Q: A tyrosine on one of the target's helices lies beneath a cluster of the binder's nonpolar side chains. The target is an alpha/beta hydrolase from Intrasporangium sp., possibly just one domain of it, and the binder is a 94-residue minibinder.

The target sequence is MRTRVVLVHGSRLSSAQWAPQLPLLEPHVDVTLVDLPGHGARASEEFTLRRCIEVIDEAVREDDAPVVLVGHSLGGYAAMAYAAELASRLDGLVLAGCSASPVGPGAAVYRGVAAVTDA

The starting binder is PPFRLDIDPNELGLSYDEAVNFADELVEILEKRPDISVERFDGKDEDGNEVVAIVIAFPDDDDLESIALAFADDSDDVVADVEEVIRRRREAAQ

A model of the two together, with the target as the first chain:
Amino acid sequence: MRTRVVLVHGSRLSSAQWAPQLPLLEPHVDVTLVDLPGHGARASEEFTLRRCIEVIDEAVREDDAPVVLVGHSLGGYAAMAYAAELASRLDGLVLAGCSASPVGPGAAVYRGVAAVTDA
Amino acid sequence: PPFRLDIDPNELGLSYDEAVNFADELVEILEKRPDISVERFDGKDEDGNEVVAIVIAFPDDDDLESIALAFADDSDDVVADVEEVIRRRREAAQ
Repeated sequence: MRTRVVLVHGSRLSSAQWAPQLPLLEPHVDVTLVDLPGHGARASEEFTLRRCIEVIDEAVREDDAPVVLVGHSLGGYAAMAYAAELASRLDGLVLAGCSASPVGPGAAVYRGVAAVTDA
Repeated sequence: PPFRLDIDPNELGLSYDEAVNFADELVEILEKRPDISVERFDGKDEDGNEVVAIVIAFPDDDDLESIALAFADDSDDVVADVEEVIRRRREAAQ
């Protein structure tokens, strides 16, 4: 069964964000696009992380194909939460544009963890 | 390596209450996993914006229930990472 890629848009965007990537992906994988609550086709829905997880889960469960979940920015935060809670549903996770610079609050903790994990 | 994210209501297009609830739910979910370390910090980012910073240590790809994990700098870069995740997962299954 072909891998299915579930794409989750970023802040202030919608499923339309991914139009440039579709012709590059669709020859190789099946693609499911989601609109998060408060965005796109779901613009009238209340935005909560729980609802984001439910929307993603609906898309992930569409069939029995292997699933790679991809999230950009806000969608990446939602995808991370989904993977943490429902990891057994996924084969892969791609987080895009999600990480912040390790300065300011928590910087010392970040550097301490990084020093231990570097070989 | 550790991962850091900042919840900033203005950047995310959220109301204050939405951003706070989102951050609290995210931390609650992440900290329930024994294989993820997470810690929350309040303060300002490098540009002086008020944020909730969350520092996360993921296990390697094999420890997160065999999910292949990749990080892309931007949404434009995701195609290559998707292909790599698929390749890595298929090789692990052989």

How do they fit together?

A: The binder's first helix and first strand cover that tyrosine, Tyr77. Its fourth strand pairs with the target strand around Leu93 and Leu95, and its second helix lies alongside. Every structure and binding effect here is computed, not measured. Each candidate mutates the baseline, the best binder so far.

Q: Binder Ala72 pairs its backbone with target Leu95 and Gly97, and binder Ile86 touches target Thr3. In the model, does A72F+I86T tighten or loosen the complex?

A: It loosens the modelled complex. The binder shifts, Phe72 meets target Arg111 instead, and Thr86 has no steady partner. A bulky ring may not fit where the strands pair, though either mutation could be responsible.

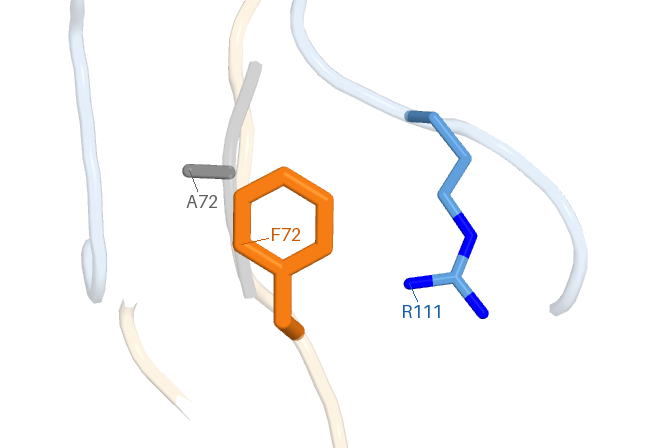
A72F near target Arg111, with the old binder laid onto the new pose, the old side chain gray, the new one orange and target residues blue. Dashes in these pictures mark polar contacts in a single prediction; a bond that most other predictions lack is treated as absent in the text.

Q: Binder Phe3 rests against target Met80, Cys98 and Ser99, Leu14 against Phe47, and Ile29 against Ala81. What is the expected outcome of F3I+L14A+I29S?

A: Binding is likely impaired. The pose moves, Ile3 keeps only Met80, Ala14 loses Phe47, and Ser29 is left grazing the target. All three are smaller, so lost nonpolar coverage is a plausible cause.

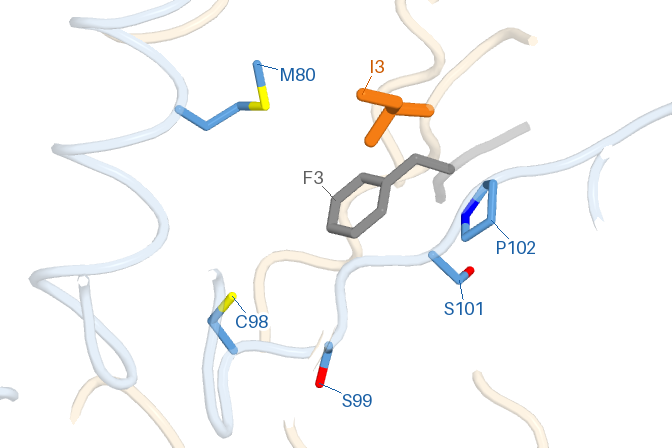
F3I with target Met80, Cys98 and Ser99.

Q: Binder Ile7 touches target Tyr77, and Val85 touches Val68 and Gly92. What happens to affinity with I7S+V85A?

A: Predicted affinity falls. The binder repositions, Ser7 leaves Tyr77, and Ala85 hardly reaches Val68. Trimming two separate hydrophobic patches together probably loosens the fit.

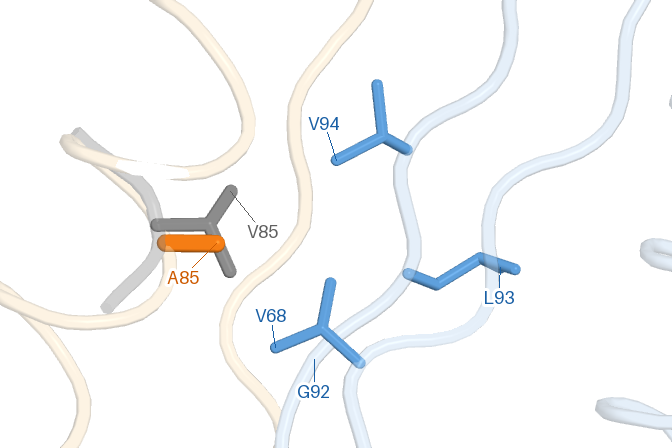
V85A with target Val68 and Gly92.

Q: Binder Leu5 contacts target Tyr77 and Met80, and Leu12 contacts Leu74 and Tyr77. Tell me if L5I+L12V compromises binding.

A: No, predicted binding is intact, and the baseline stays. Ile5 keeps Tyr77 and trades Met80 for Cys98, while Val12 only brushes Ser11 and Leu74. Modest aliphatic swaps seem tolerable here.

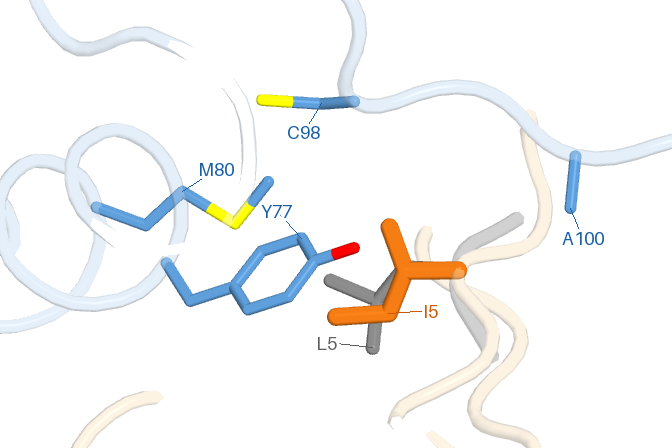
L5I with target Tyr77, Met80 and Cys98.

Q: Binder Leu26 sits against target Leu49 and Ala81, and Leu69 against Leu93 and Leu95. Is L26W+L69F worse than the baseline?

A: Yes, it is predicted to be worse. Trp26 reaches Leu49, Tyr77 and Met80 and hydrogen-bonds to Tyr77's backbone, but Phe69 retains only Leu93. Binder Phe3 also loses Met80, so the larger rings may crowd their neighbours.

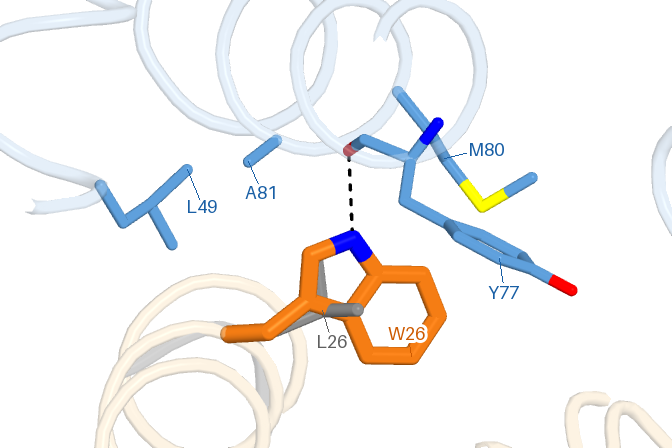
L26W with target Leu49, Tyr77, Met80 and Ala81.

Q: Binder Glu11 skims target Ser11 and Arg12, while Leu69 covers Leu93 and Leu95. Does E11Y+L69A tighten or loosen the complex?

A: The computed complex loosens. The pose changes, Tyr11 makes a backbone hydrogen bond to Arg12, and Ala69 leaves both leucines. Neither a larger nor a smaller residue at binder position 69 keeps Leu95, which suggests leucine fits well there.

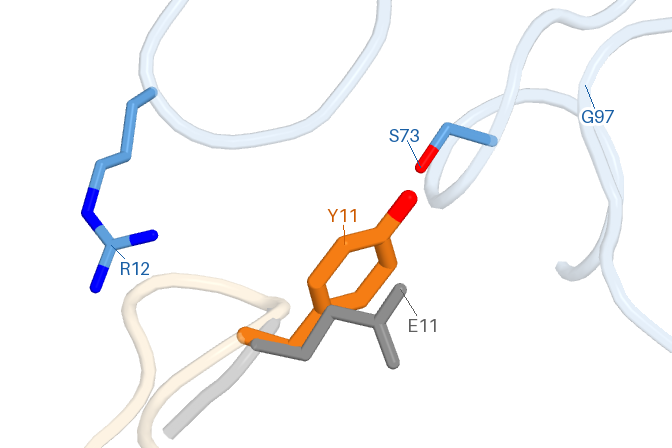
E11Y with target Arg12, Ser73 and Gly97.

Q: Binder Leu5 touches target Tyr77 and Met80, Glu25 hydrogen-bonds to Leu49's backbone, and Ala70 pairs with Leu93 and Leu95. Give the expected outcome of L5F+E25S+A70Q.

A: Binding is likely weaker than the baseline's. Phe5 adds Cys98 and Ala100, and Gln70 preserves the pairing, but Ser25 touches Leu49 without the hydrogen bond. Serine may be too short to reach that backbone, though no mutation is isolated.

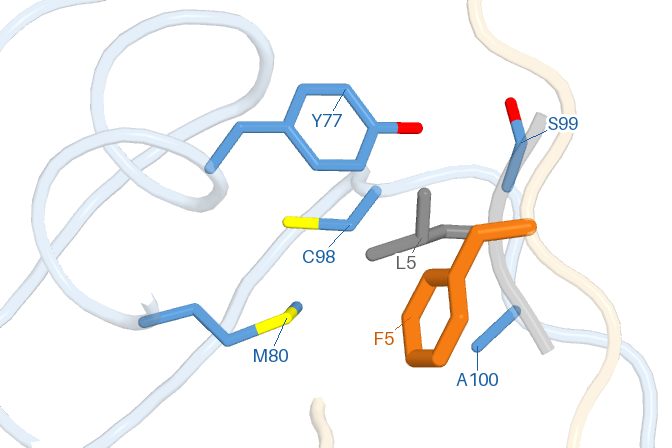
L5F with target Tyr77, Met80, Cys98 and Ala100.

Q: Binder Gly13 lies just within reach of target Arg12, Phe41 meets Pro105, Gly106 and Val109, and Ala53 meets Pro105. How does affinity respond to G13Q+F41W+A53F?

A: It drops in the prediction. Gln13 hydrogen-bonds to Arg12, while both new rings settle against target Val113, which binder Pro2 loses. The added bulk may displace this target loop.

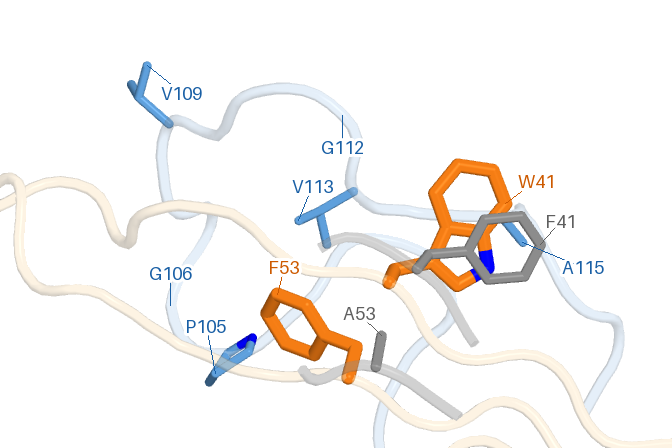
F41W+A53F with target Pro105, Val109 and Val113.

Q: Binder Pro2 contacts target Tyr110, Val113 and Ala114, Leu5 contacts Tyr77 and Met80, and Val85 contacts Val68 and Gly92. Does P2W+L5F+V85F compromise binding?

A: Yes, according to the model. The pose shifts and Trp2 moves to Val103. Phe5 again adds Cys98 and Ala100, and Phe85 keeps valine's partners. Binder Phe3, however, loses Met80, Cys98 and Ser99, perhaps pushed aside by the rings nearby.

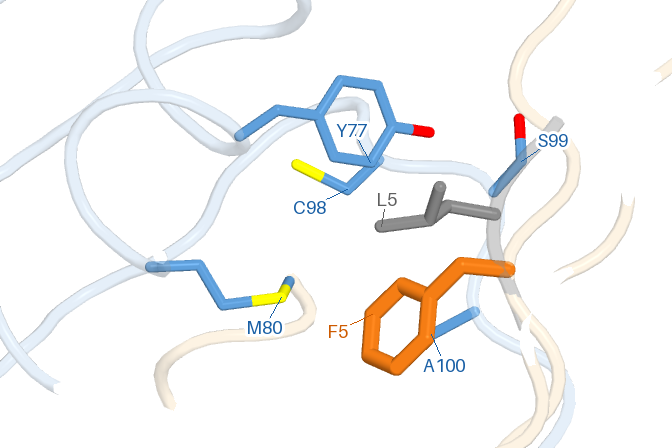
L5F with target Tyr77, Met80, Cys98 and Ser99.

Q: Binder Ile7 leans on target Tyr77, and Phe41 on Pro105, Gly106 and Val109. Is I7V+F41M a worse binder than the baseline?

A: No, it is predicted to be about equivalent, and it is not adopted. Neither Val7 nor Met41 holds a steady target contact. Those contacts appear dispensable, so their loss alone is unlikely to explain the earlier results at these positions.

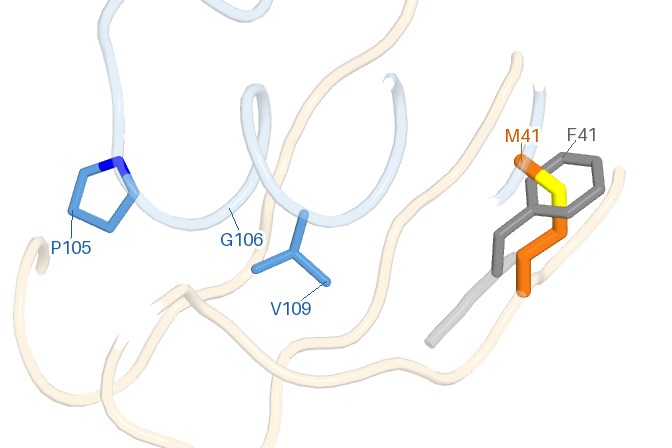
F41M with target Pro105, Gly106 and Val109.

Q: Binder Leu26 touches target Leu49 and Ala81, and Ile67 nestles among Ala87, Leu90, Gly92 and Leu93. Does L26E+I67T tighten or loosen the complex?

A: It greatly loosens the modelled complex. Glu26 keeps the same neighbours, while Thr67 disengages. Placing a carboxylate against nonpolar residues and vacating a hydrophobic patch could both be costly.

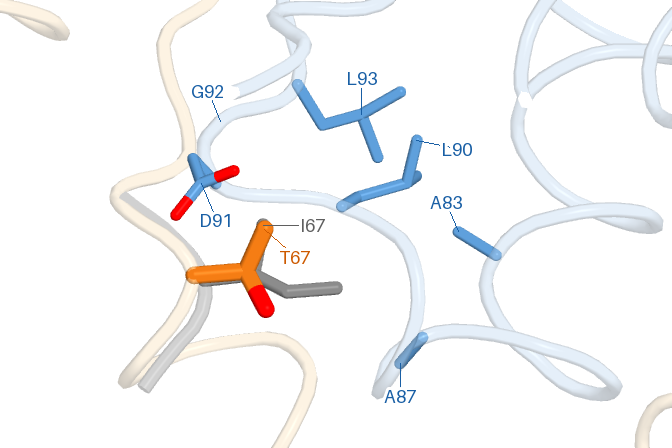
I67T with target Ala87, Leu90, Gly92 and Leu93.

Q: Binder Leu30 meets target Met80, Val55 meets Tyr110, and Phe71 meets Leu95. What outcome is expected for L30Y+V55L+F71D?

A: Binding is likely to be severely impaired. Tyr30 hydrogen-bonds to Met80's backbone and touches Ala84, Leu55 moves to Val103, and Asp71 forms a salt bridge with Arg111. These polar links probably cannot replace hydrophobic cover over Met80 and Leu95.

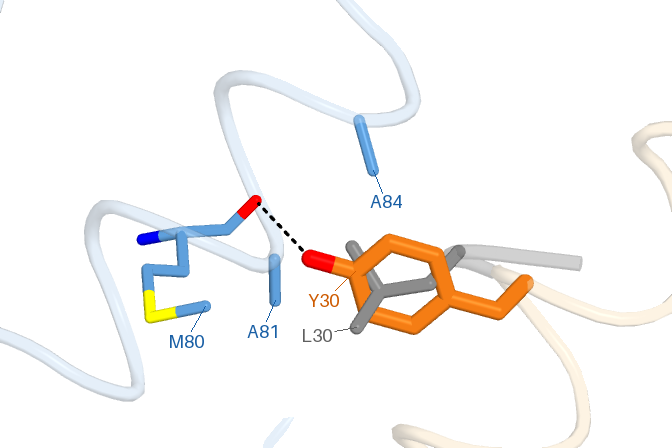
L30Y with target Met80, Ala81 and Ala84.

Q: Binder Arg33 touches target Ala84 and hydrogen-bonds to its backbone, while Glu65 grazes Ala87 and Asp73 grazes Gly97. What does R33S+E65Y+D73I do to affinity?

A: Computed affinity falls sharply. In a shifted pose, Ser33 scarcely reaches Ala84, Tyr65 hydrogen-bonds to Gly92's backbone, and Ile73 finds no partner. The contacts don't fully explain this, since the Arg33 bond also disappears in L5I+L12V without apparent cost.

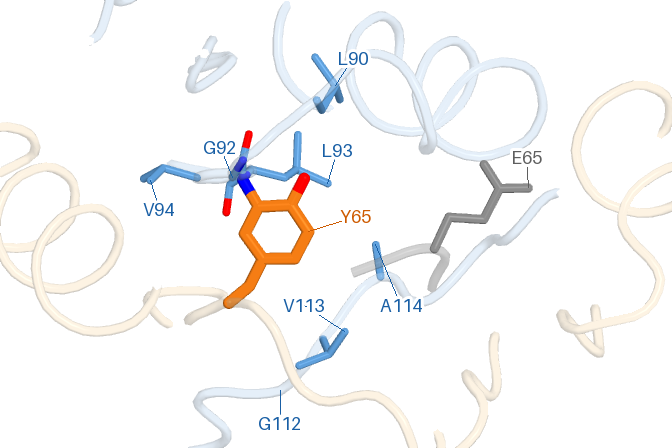
E65Y near target Leu90, Gly92 and Leu93, with the old binder laid onto the new pose.

Q: Binder Leu14 lies against target Phe47, and Asp74 lightly touches His72, Ala96 and Gly97. Tell me whether L14Q+D74P compromises binding.

A: Yes, predicted binding suffers heavily. The binder moves, Gln14 nearly loses Phe47, and Pro74 rests on Gly97. As with alanine, Phe47 may be left poorly covered, and proline may also strain the turn into the binder's second helix.

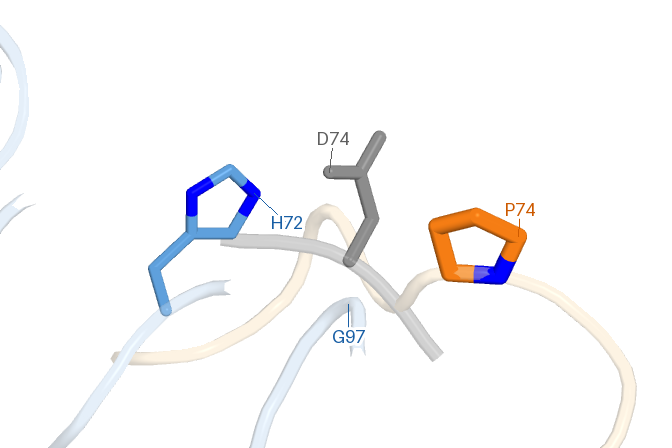
D74P with target His72 and Gly97.

Q: Binder Pro2 touches target Tyr110, Val113 and Ala114, and Phe22 sits among Phe47, Leu49, Leu74 and Tyr77. Is P2S+F22Y worse than the baseline?

A: Yes, far worse in the model. Tyr22 keeps those neighbours and hydrogen-bonds to Leu74's backbone. Ser2 moves to Val103, and binder Phe3 loses Cys98 and Ser99. Burying a hydroxyl in this oily pocket may cost more than its bond returns, but the rearranged first strand could also matter.

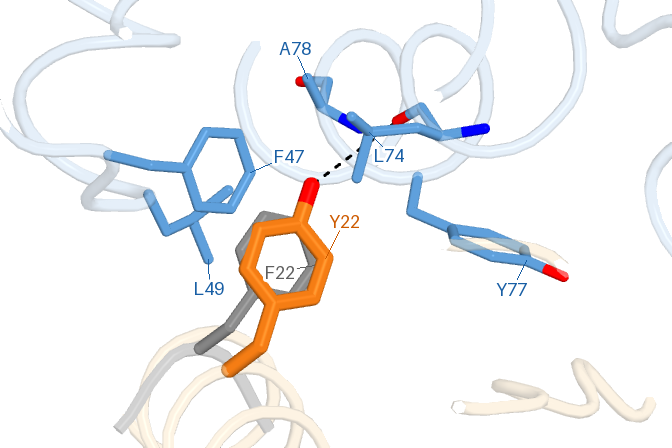
F22Y with target Phe47, Leu49, Leu74 and Tyr77.

Q: Binder Leu5 covers target Tyr77 and Met80, and Ile29 touches Ala81. Does L5R+I29M tighten or loosen the complex?

A: The predicted complex becomes much looser. Arg5 abandons both partners for Ser99, while Met29 keeps Ala81 and adds Ile53. The shifted pose also brings binder Lys32 near target Arg50, a like charge. Arginine probably suits the nonpolar patch poorly.

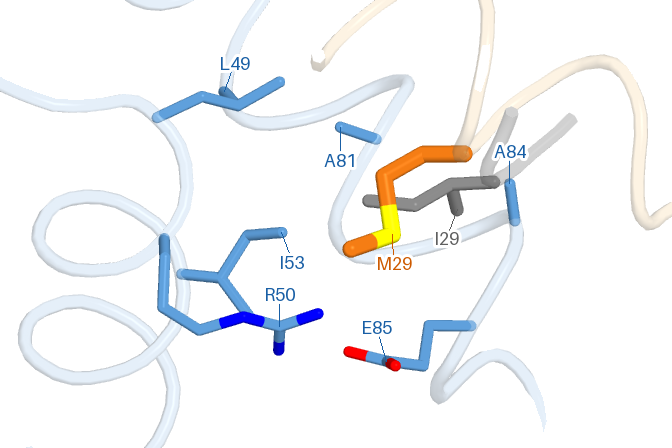
I29M with target Arg50, Ile53 and Ala81.

Q: Binder Pro1 brushes target Thr117, Asp81 touches Val94, and Ile86 touches Thr3. What do you expect from P1S+D81E+I86L?

A: Binding is likely improved, and this candidate becomes the baseline. Ser1 has no steady contact, Glu81 and Leu86 keep the same partners, and binder Ser75 gains a backbone hydrogen bond to target Gln21. The contacts explain little. Glutamate and leucine favor helices more than the residues they replace, which may steady the second helix.

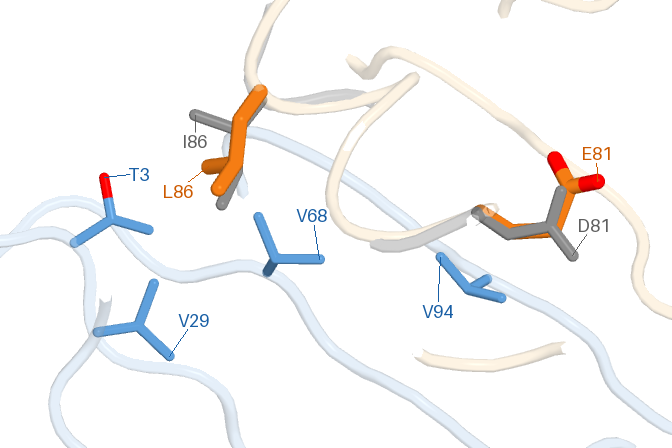
D81E+I86L with target Thr3 and Val94.

Q: On that baseline, binder Ala68 pairs its backbone with target Asp91 and Leu93, and Ser75 contacts Trp18, Gln21 and His72. What happens to affinity with A68P+S75E?

A: Predicted affinity rises, and both mutations are carried forward. Pro68, lacking an amide hydrogen, pairs only with Leu93. Glu75 keeps serine's contacts and adds a hydrogen bond to His72. Its longer reach may help, as may proline stiffening the start of the strand, but their effects are not separated.

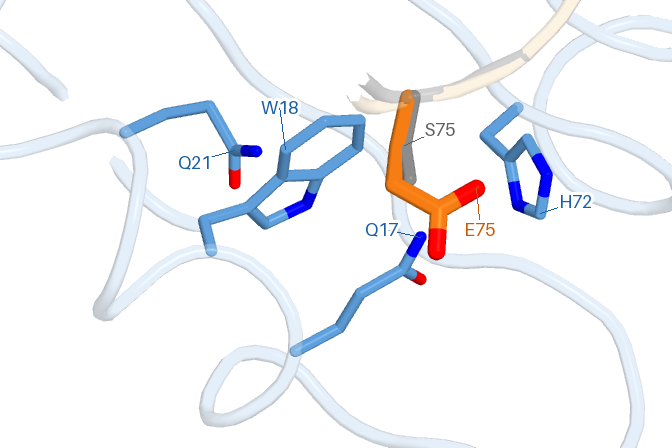
S75E with target Trp18, Gln21 and His72.

Q: Which design is best overall?

A: The one carrying P1S+A68P+S75E+D81E+I86L. It is predicted to bind far better than the start, with a confidently modelled interface.

Its sequence is SPFRLDIDPNELGLSYDEAVNFADELVEILEKRPDISVERFDGKDEDGNEVVAIVIAFPDDDDLESIPLAFADDEDDVVAEVEEVLRRRREAAQ

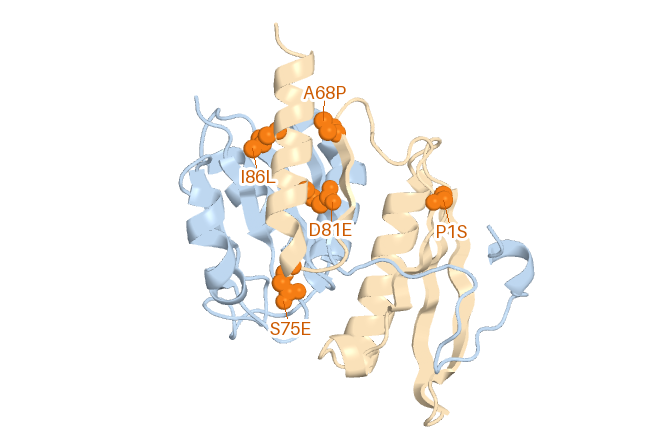
The final complex, with the target pale blue, the binder pale orange and the side chains that differ from the start as orange spheres.

Q: What does this target want from a binder?

A: The predictions favor hydrophobic cover around target Phe47, Leu49, Leu74, Tyr77 and Met80. That means phenylalanine at binder positions 3 and 22, leucine at 14 and 26, and leucine or isoleucine at 5, with Glu25 bonding to target Leu49's backbone.

They also favor a binder strand from Pro68 to Ala72 paired along target Leu93 to Gly97, with nonpolar Ile67, Leu69 and Phe71 and a small residue at 72. On the second helix, the preferred set is Glu75 beside target His72, Glu81 beside Val94, Val85 beside Val68 and Leu86 beside Thr3. The contacts of binder Ile7, Leu12 and Phe41 look less essential.

Since every candidate combines mutations, these single-position preferences are inferences. The predictions argue against putting charged or polar groups into the hydrophobic patches, shrinking several nonpolar side chains at once, or forcing in larger rings. A new hydrogen bond or salt bridge is not expected to make up for disturbing that packing.